Student: The target is a chalcone isomerase domain-containing protein from Alteromonadaceae: MLNFLSFNAGAQVSPVALQAHFDAPALVGKARLKVIFWDIYDASLIAPQGTFEENKPFALELKYLRDFKGKEIASRSVDEMRDLGMNDEVKLAKWYQEMQDIFPNVKEGEMITGVVDAENVSHFYLNETPLGKVHDKEFSIWFFDIWLSEETSEPEMRRQLLGLVK

The starting nanobody is: QLQLVETGGGLVKPGGSLRLSCVVSGFTLSDYFMAWVRQAPGKELEWVSDISGPGAKKYYADSVKGRFTISTDNAKNTLYLQMSSLKPEDTAVYYCARLNIISSSGKNYWGQGTQVTVSS

Folding the sequences together gives this model.
Amino acid sequence: MLNFLSFNAGAQVSPVALQAHFDAPALVGKARLKVIFWDIYDASLIAPQGTFEENKPFALELKYLRDFKGKEIASRSVDEMRDLGMNDEVKLAKWYQEMQDIFPNVKEGEMITGVVDAENVSHFYLNETPLGKVHDKEFSIWFFDIWLSEETSEPEMRRQLLGLVK
Amino acid sequence: QLQLVETGGGLVKPGGSLRLSCVVSGFTLSDYFMAWVRQAPGKELEWVSDISGPGAKKYYADSVKGRFTISTDNAKNTLYLQMSSLKPEDTAVYYCARLNIISSSGKNYWGQGTQVTVSS
């Protein structure tokens, strides 16, 4: 009886969107981004059977706790990829434009989900609504490495998302 | 190069008013989560107000609610804090900031601060 009282049910996976991309989607781990005074988003990593593996599909759900413009999300994502060591500015500019075309403005409580499928295509959703795709394996690696690389600027968040916390 | 420059501080009597300005350059103000933060002498940083999103949604600390108003002039790329009914406890250096919304250890951008002194 108590399991639903302790969860944010609105932050759970969208079964239709994820089941289109991989079998048995299940939670790997969750984390909250807090910057100084502000809670920014709640993140959930989802993978087949709840086990993340680099060469298998997965999804990252970000439930925003404040309103943001899609431009801001895209711009900061490029900055984080650059900080991870992505140094091809021509590709970063192309990816910035693709993210600007895909990422909408978000309101508090809305969720952007990024899915990497078995062909390394990134699929994005606002809540349950498809936003678009990026058909670029290199993008799929660099973009999700923002959260999942060992070199992430958020090492504790990475540990939480990967279920490595005790 | 990104810059944030605060002005408009000064000495004011209790009950008075001031308007702080933060002129930004190197980015479009309205595209980002922006905040006012203050630090009183010998105290830790204290959140004052923020503005974000396409609707320019505004939030205020309880200590300033009803007395302070955050706003923007997008044509001038300027963030404002209108302060009224000022109290001695509002004495602080006031900073404007642009936040990193992806990572807490990522770069946040701060102005140099402007001093507000509320004294009899």

Tutor: Every structure and effect on binding here is a computed judgment of a modelled interface, not a measurement.

Student: Numbering each chain sequentially, what does F33E/D50N/S52G do in the binder's CDR1 and CDR2?

Tutor: It is predicted to be very harmful. F33 rests against the target's W38, R66 and F68, and glutamate gives up that packing. N50 keeps a hydrogen bond to target W38 but loses the salt bridge to R66, while G52 drops the bond to the target's D67 backbone. Any of these losses could contribute.

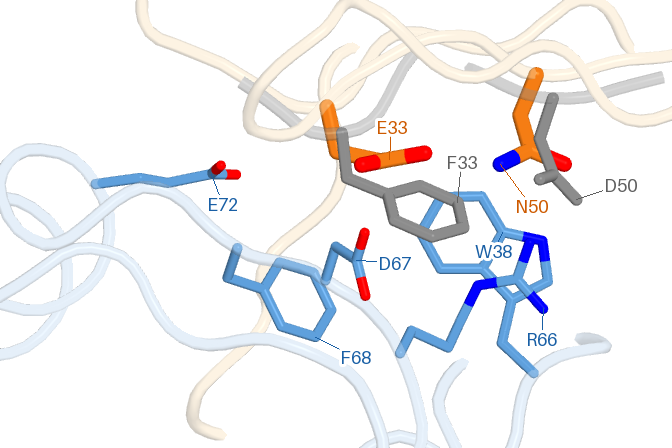
F33E and D50N near target W38, R66 and F68, with old side chains gray, new ones orange and target residues blue. Dashes in these pictures mark polar contacts in a single prediction; the text goes by what most predictions agree on, which may be fewer bonds.

Student: What about S30W/F33N in CDR1, with I102V in CDR3?

Tutor: Against the starting design, this is predicted to be harmful. W30 retains the backbone bond to target K69. N33 still meets the target's F68 but leaves W38 and R66, and V102 stays against target R76 and E80 while losing the backbone bond to Y41.

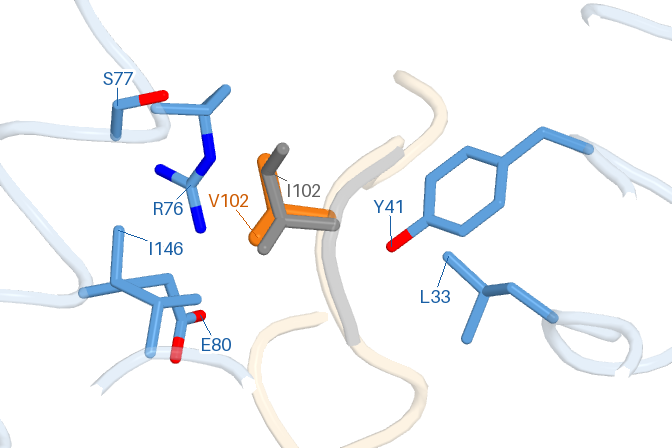
I102V among target Y41, R76 and E80.

Student: And G106T/K107G in CDR3?

Tutor: The pair is predicted to be helpful and gives the best design so far. Both positions only graze the target, before and after. Nearby, binder N100 gains a hydrogen bond to target R76, and binder I102 reaches target W147, so the swaps may work by settling the loop.

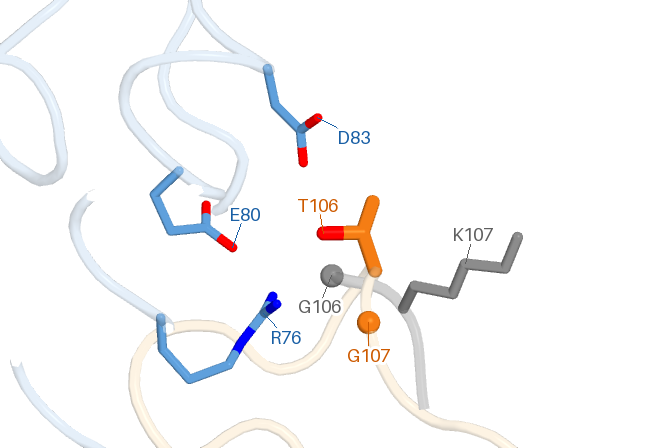
G106T/K107G beside target R76, E80 and D83.

Student: Building on that, how does G53I/Y59K/S104N fare, across CDR2 and CDR3?

Tutor: The prediction is strongly harmful. Position 53 trades its backbone pairing with target D67 for pairing with F68 and K69. K59 forms a salt bridge with target E108 but puts positive charge beside R66. N104 keeps its backbone bond to target E154 and loses the side-chain bond serine makes.

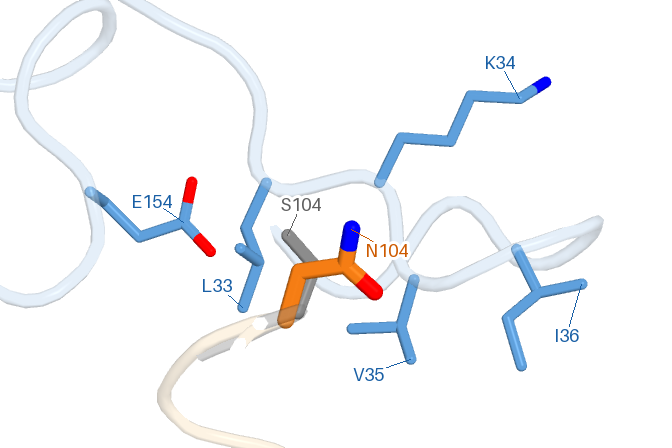
S104N near target V35 and E154.

Student: What does L29V do alone, in CDR1?

Tutor: It is predicted to be helpful, and it carries forward. Neither leucine nor valine makes lasting contact with the target, so the contacts don't explain the gain.

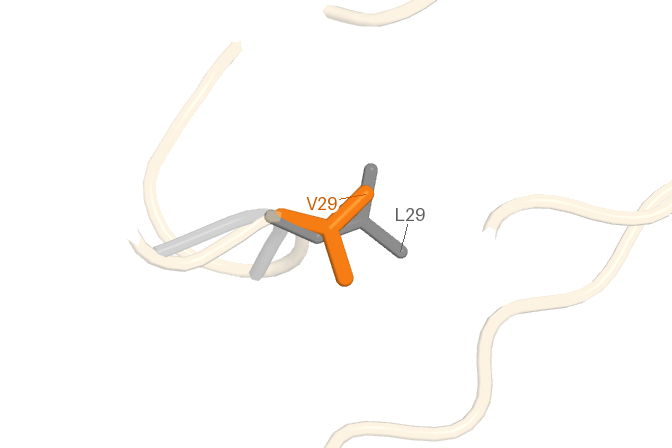
L29V, with no target residue close enough to draw.

Student: How about F33W/I101R, in CDR1 and CDR3?

Tutor: This round is predicted to be very harmful, and the pose shifts. W33 loses the target's W38 and I40. I101 nestles among target F68, E72 and I73, whereas arginine leaves them for a salt bridge with D79. That largely nonpolar patch probably suits a charged side chain poorly.

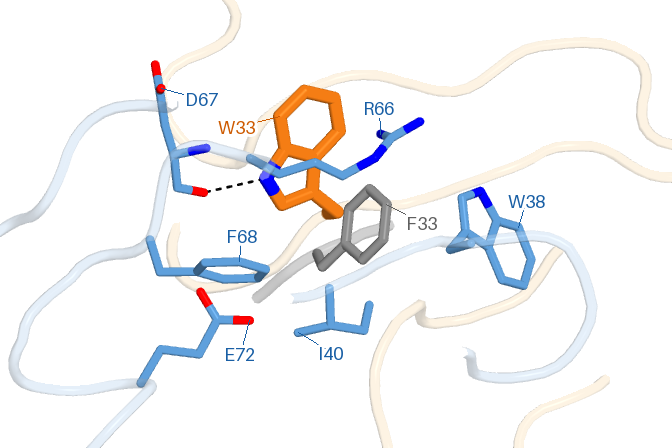
F33W among target W38, I40, R66 and F68.

Student: And S52H in CDR2 with I101Y?

Tutor: Together they are predicted to be severely harmful. H52 keeps the bond to target D67 and adds one to R66. Y101 reaches the target's I40 and R76 but leaves I73. Binder G53 also loses its backbone pairing with target D67, suggesting that the larger rings displace their neighbours.

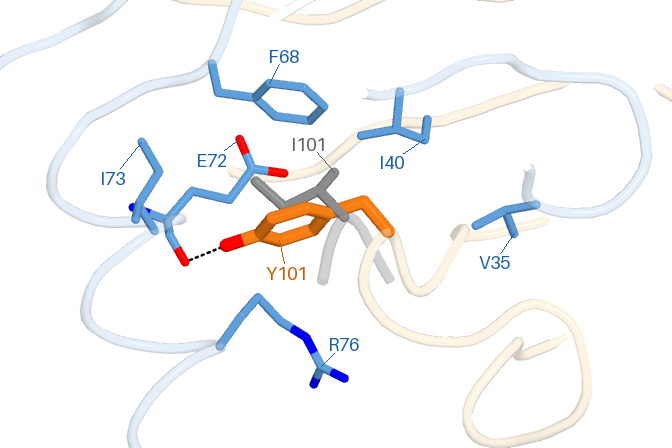
I101Y among target I40, F68, E72, I73 and R76.

Student: What happens with K58T/L99I/S103T, spanning CDR2 and CDR3?

Tutor: These swaps are predicted to be helpful, and all join the best design so far. I99 keeps the target's W38 and adds V35. T103 holds its hydrogen bond to target S153, exchanges the one to E154 for E80, and lies against both glutamates. Position 58 has no steady contact either way. A closer CDR3 fit is plausible, though no swap can be credited alone.

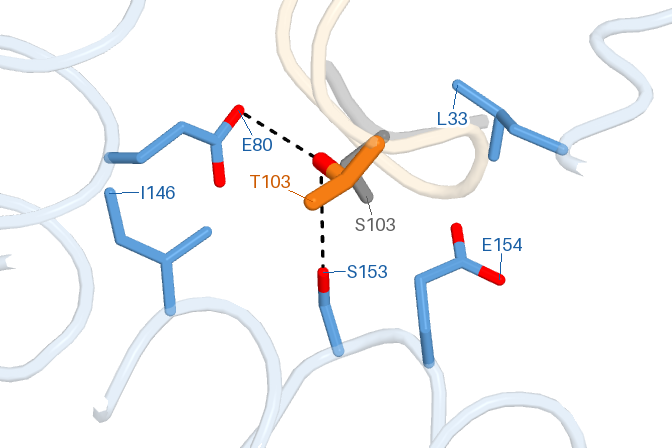
S103T near target E80, S153 and E154.

Student: From there, what about I101K/I102L in CDR3?

Tutor: That is predicted to be very harmful. K101 abandons the target's F68, E72 and I73 to pair with E80 and D83. L102 meets target V35 in place of Y41, R76, E80 and W147. The new salt bridges apparently cannot replace what the isoleucines provide.

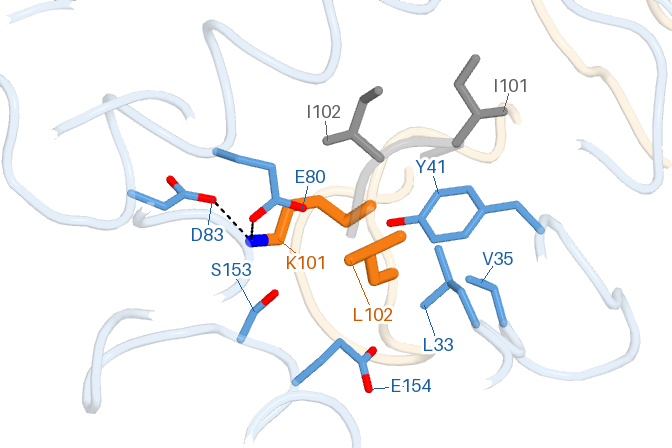
I101K/I102L near target V35, E80 and D83, with the old binder laid onto the new pose.

Student: And I102Y by itself?

Tutor: Even alone, it is predicted to be strongly harmful. Tyrosine keeps the target's R76, E80 and W147 and adds S77 and I146, but the backbone bond to Y41 disappears. The ring may be too bulky to leave the backbone in place. Touching more of the target need not mean fitting better.

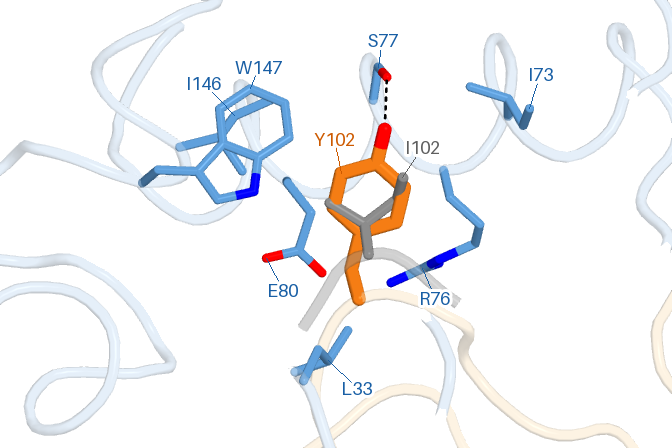
I102Y among target R76, S77, E80, I146 and W147.

Student: What does D31I/I101L/G107L do, across CDR1 and CDR3?

Tutor: A very harmful effect is predicted. I31 forfeits aspartate's salt bridges to the target's K69 and K71, L101 keeps isoleucine's partners, and L107 has no stable contact. Binder K57 and Y59 also let go of target E108, so the cause is hard to place.

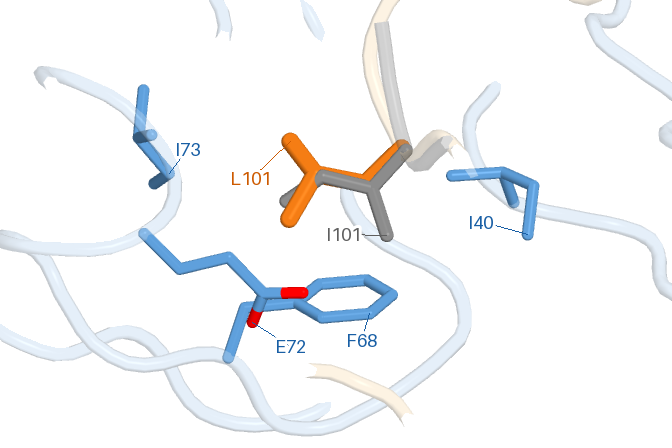
I101L beside target F68, E72 and I73.

Student: How does F33Y fare in CDR1?

Tutor: It is predicted to be harmful. The ring still sits against the target's W38, I40 and F68, and gains a hydrogen bond to R66. The contacts don't account for the decline, although burying a polar hydroxyl could carry a cost.

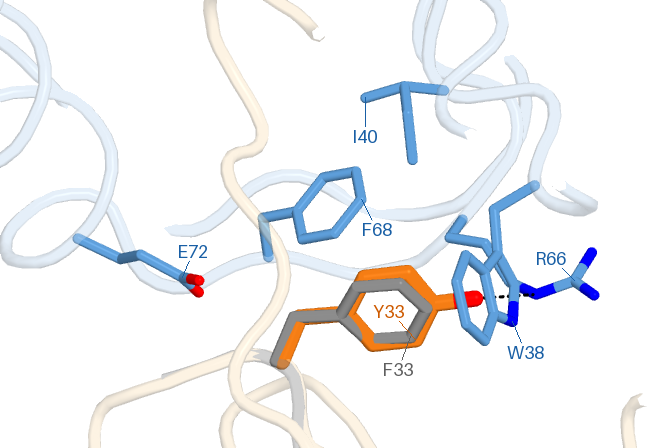
F33Y among target W38, I40, R66 and F68.

Student: And I101V/G107K in CDR3?

Tutor: This pair is also predicted to be harmful. The shorter valine keeps target F68 and E72 but no longer reaches I73. K107 restores the starting residue and only brushes target R76 and D83. Either thinner packing or an altered loop could be responsible.

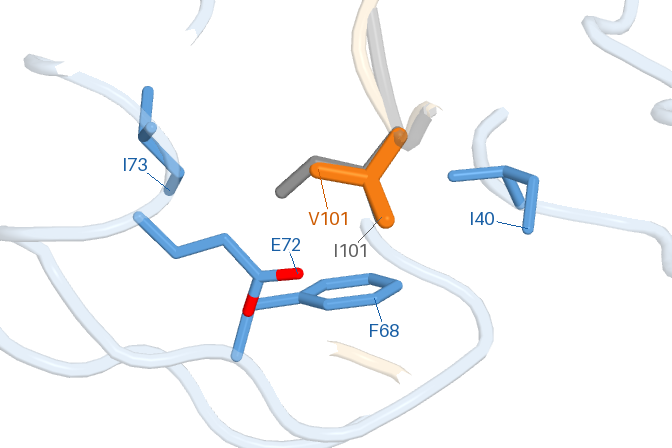
I101V near target F68, E72 and I73.

Student: What about D31N in CDR1?

Tutor: It is predicted to be harmless, with no real gain, so D31 stays. The salt bridges to the target's K69 and K71 give way to a hydrogen bond with K69. The charge seems dispensable here, at least when a similar polar side chain takes over.

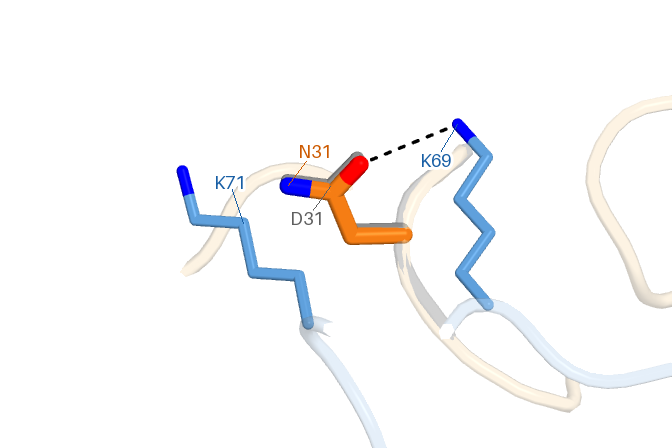
D31N beside target K69 and K71.

Student: How does Y32R/G53D/N108S do, with a swap in each CDR?

Tutor: The combination is predicted to be severely harmful. R32 preserves tyrosine's contacts with target E72 and S75, and binder position 108 remains peripheral. D53 leans on target K69 but loses the backbone pairing with D67. Glycine may allow a backbone shape that other residues resist, though this round doesn't isolate it.

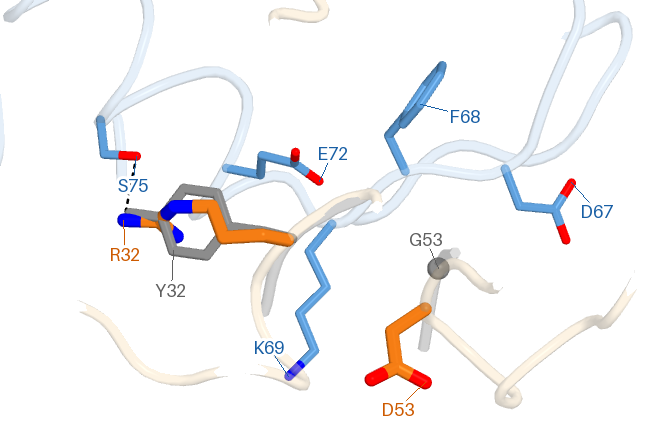
Y32R and G53D near target D67, K69, E72 and S75.

Student: And D31Y/K57V/G107Y, again one per CDR?

Tutor: Those are predicted to be very harmful. Y31 touches target K69 without the former salt bridges, and V57 loses the salt bridge to target E108. Y107 gains contact with the target's D79, E80 and D83, which evidently does not compensate.

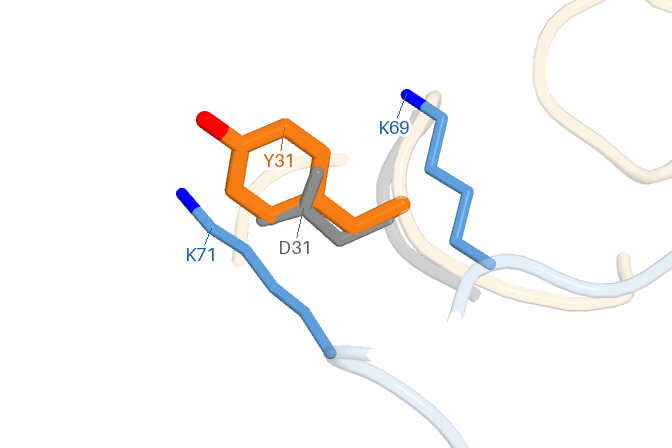
D31Y beside target K69 and K71.

Student: Which design comes out best overall?

Tutor: The one carrying L29V/K58T/L99I/S103T/G106T/K107G. It is predicted to bind far better than the start, with a confidently modelled interface: QLQLVETGGGLVKPGGSLRLSCVVSGFTVSDYFMAWVRQAPGKELEWVSDISGPGAKTYYADSVKGRFTISTDNAKNTLYLQMSSLKPEDTAVYYCARINIITSSTGNYWGQGTQVTVSS

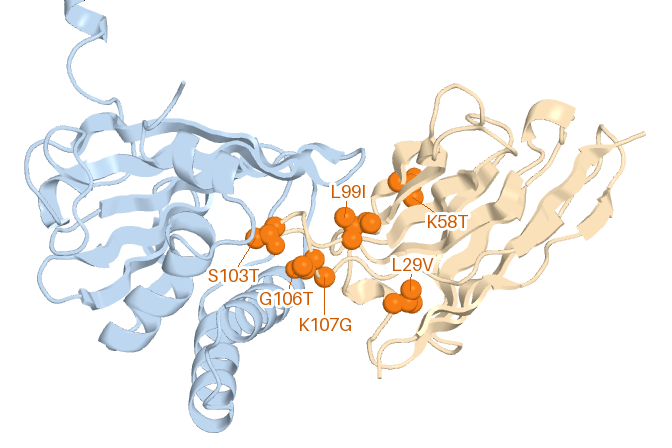
The whole final complex, with the target pale blue, the binder pale orange and side chains that differ from the start as orange spheres.

Student: So what does this target want from a binder?

Tutor: The predictions favor closely fitted nonpolar side chains at the centre. That means phenylalanine at binder position 33, against target W38, I40 and F68; isoleucine at 101, against target F68, E72 and I73; and isoleucine at 102, against target R76, E80 and W147, with its backbone bonded to Y41. The binder's framework residues V37, W47 and W110, never swapped, cover the target's hydrophobic stretch from I36 to W38.

Around that centre, they favor keeping the polar links: binder D50 to target R66, binder S52 and G53 to the target's D67 backbone, binder K57 and Y59 to target E108, and small hydroxyl-bearing residues at 103 to 105 facing target S153 and E154. Binder position 31 accepts aspartate or asparagine.

They disfavor tyrosine at 33 or 102, each tested alone. Charge at 101 and replacing G53 also look unwise, though that evidence comes only from combined swaps. The predicted gains come from changes around the central residues that leave F33, I101 and I102 in place.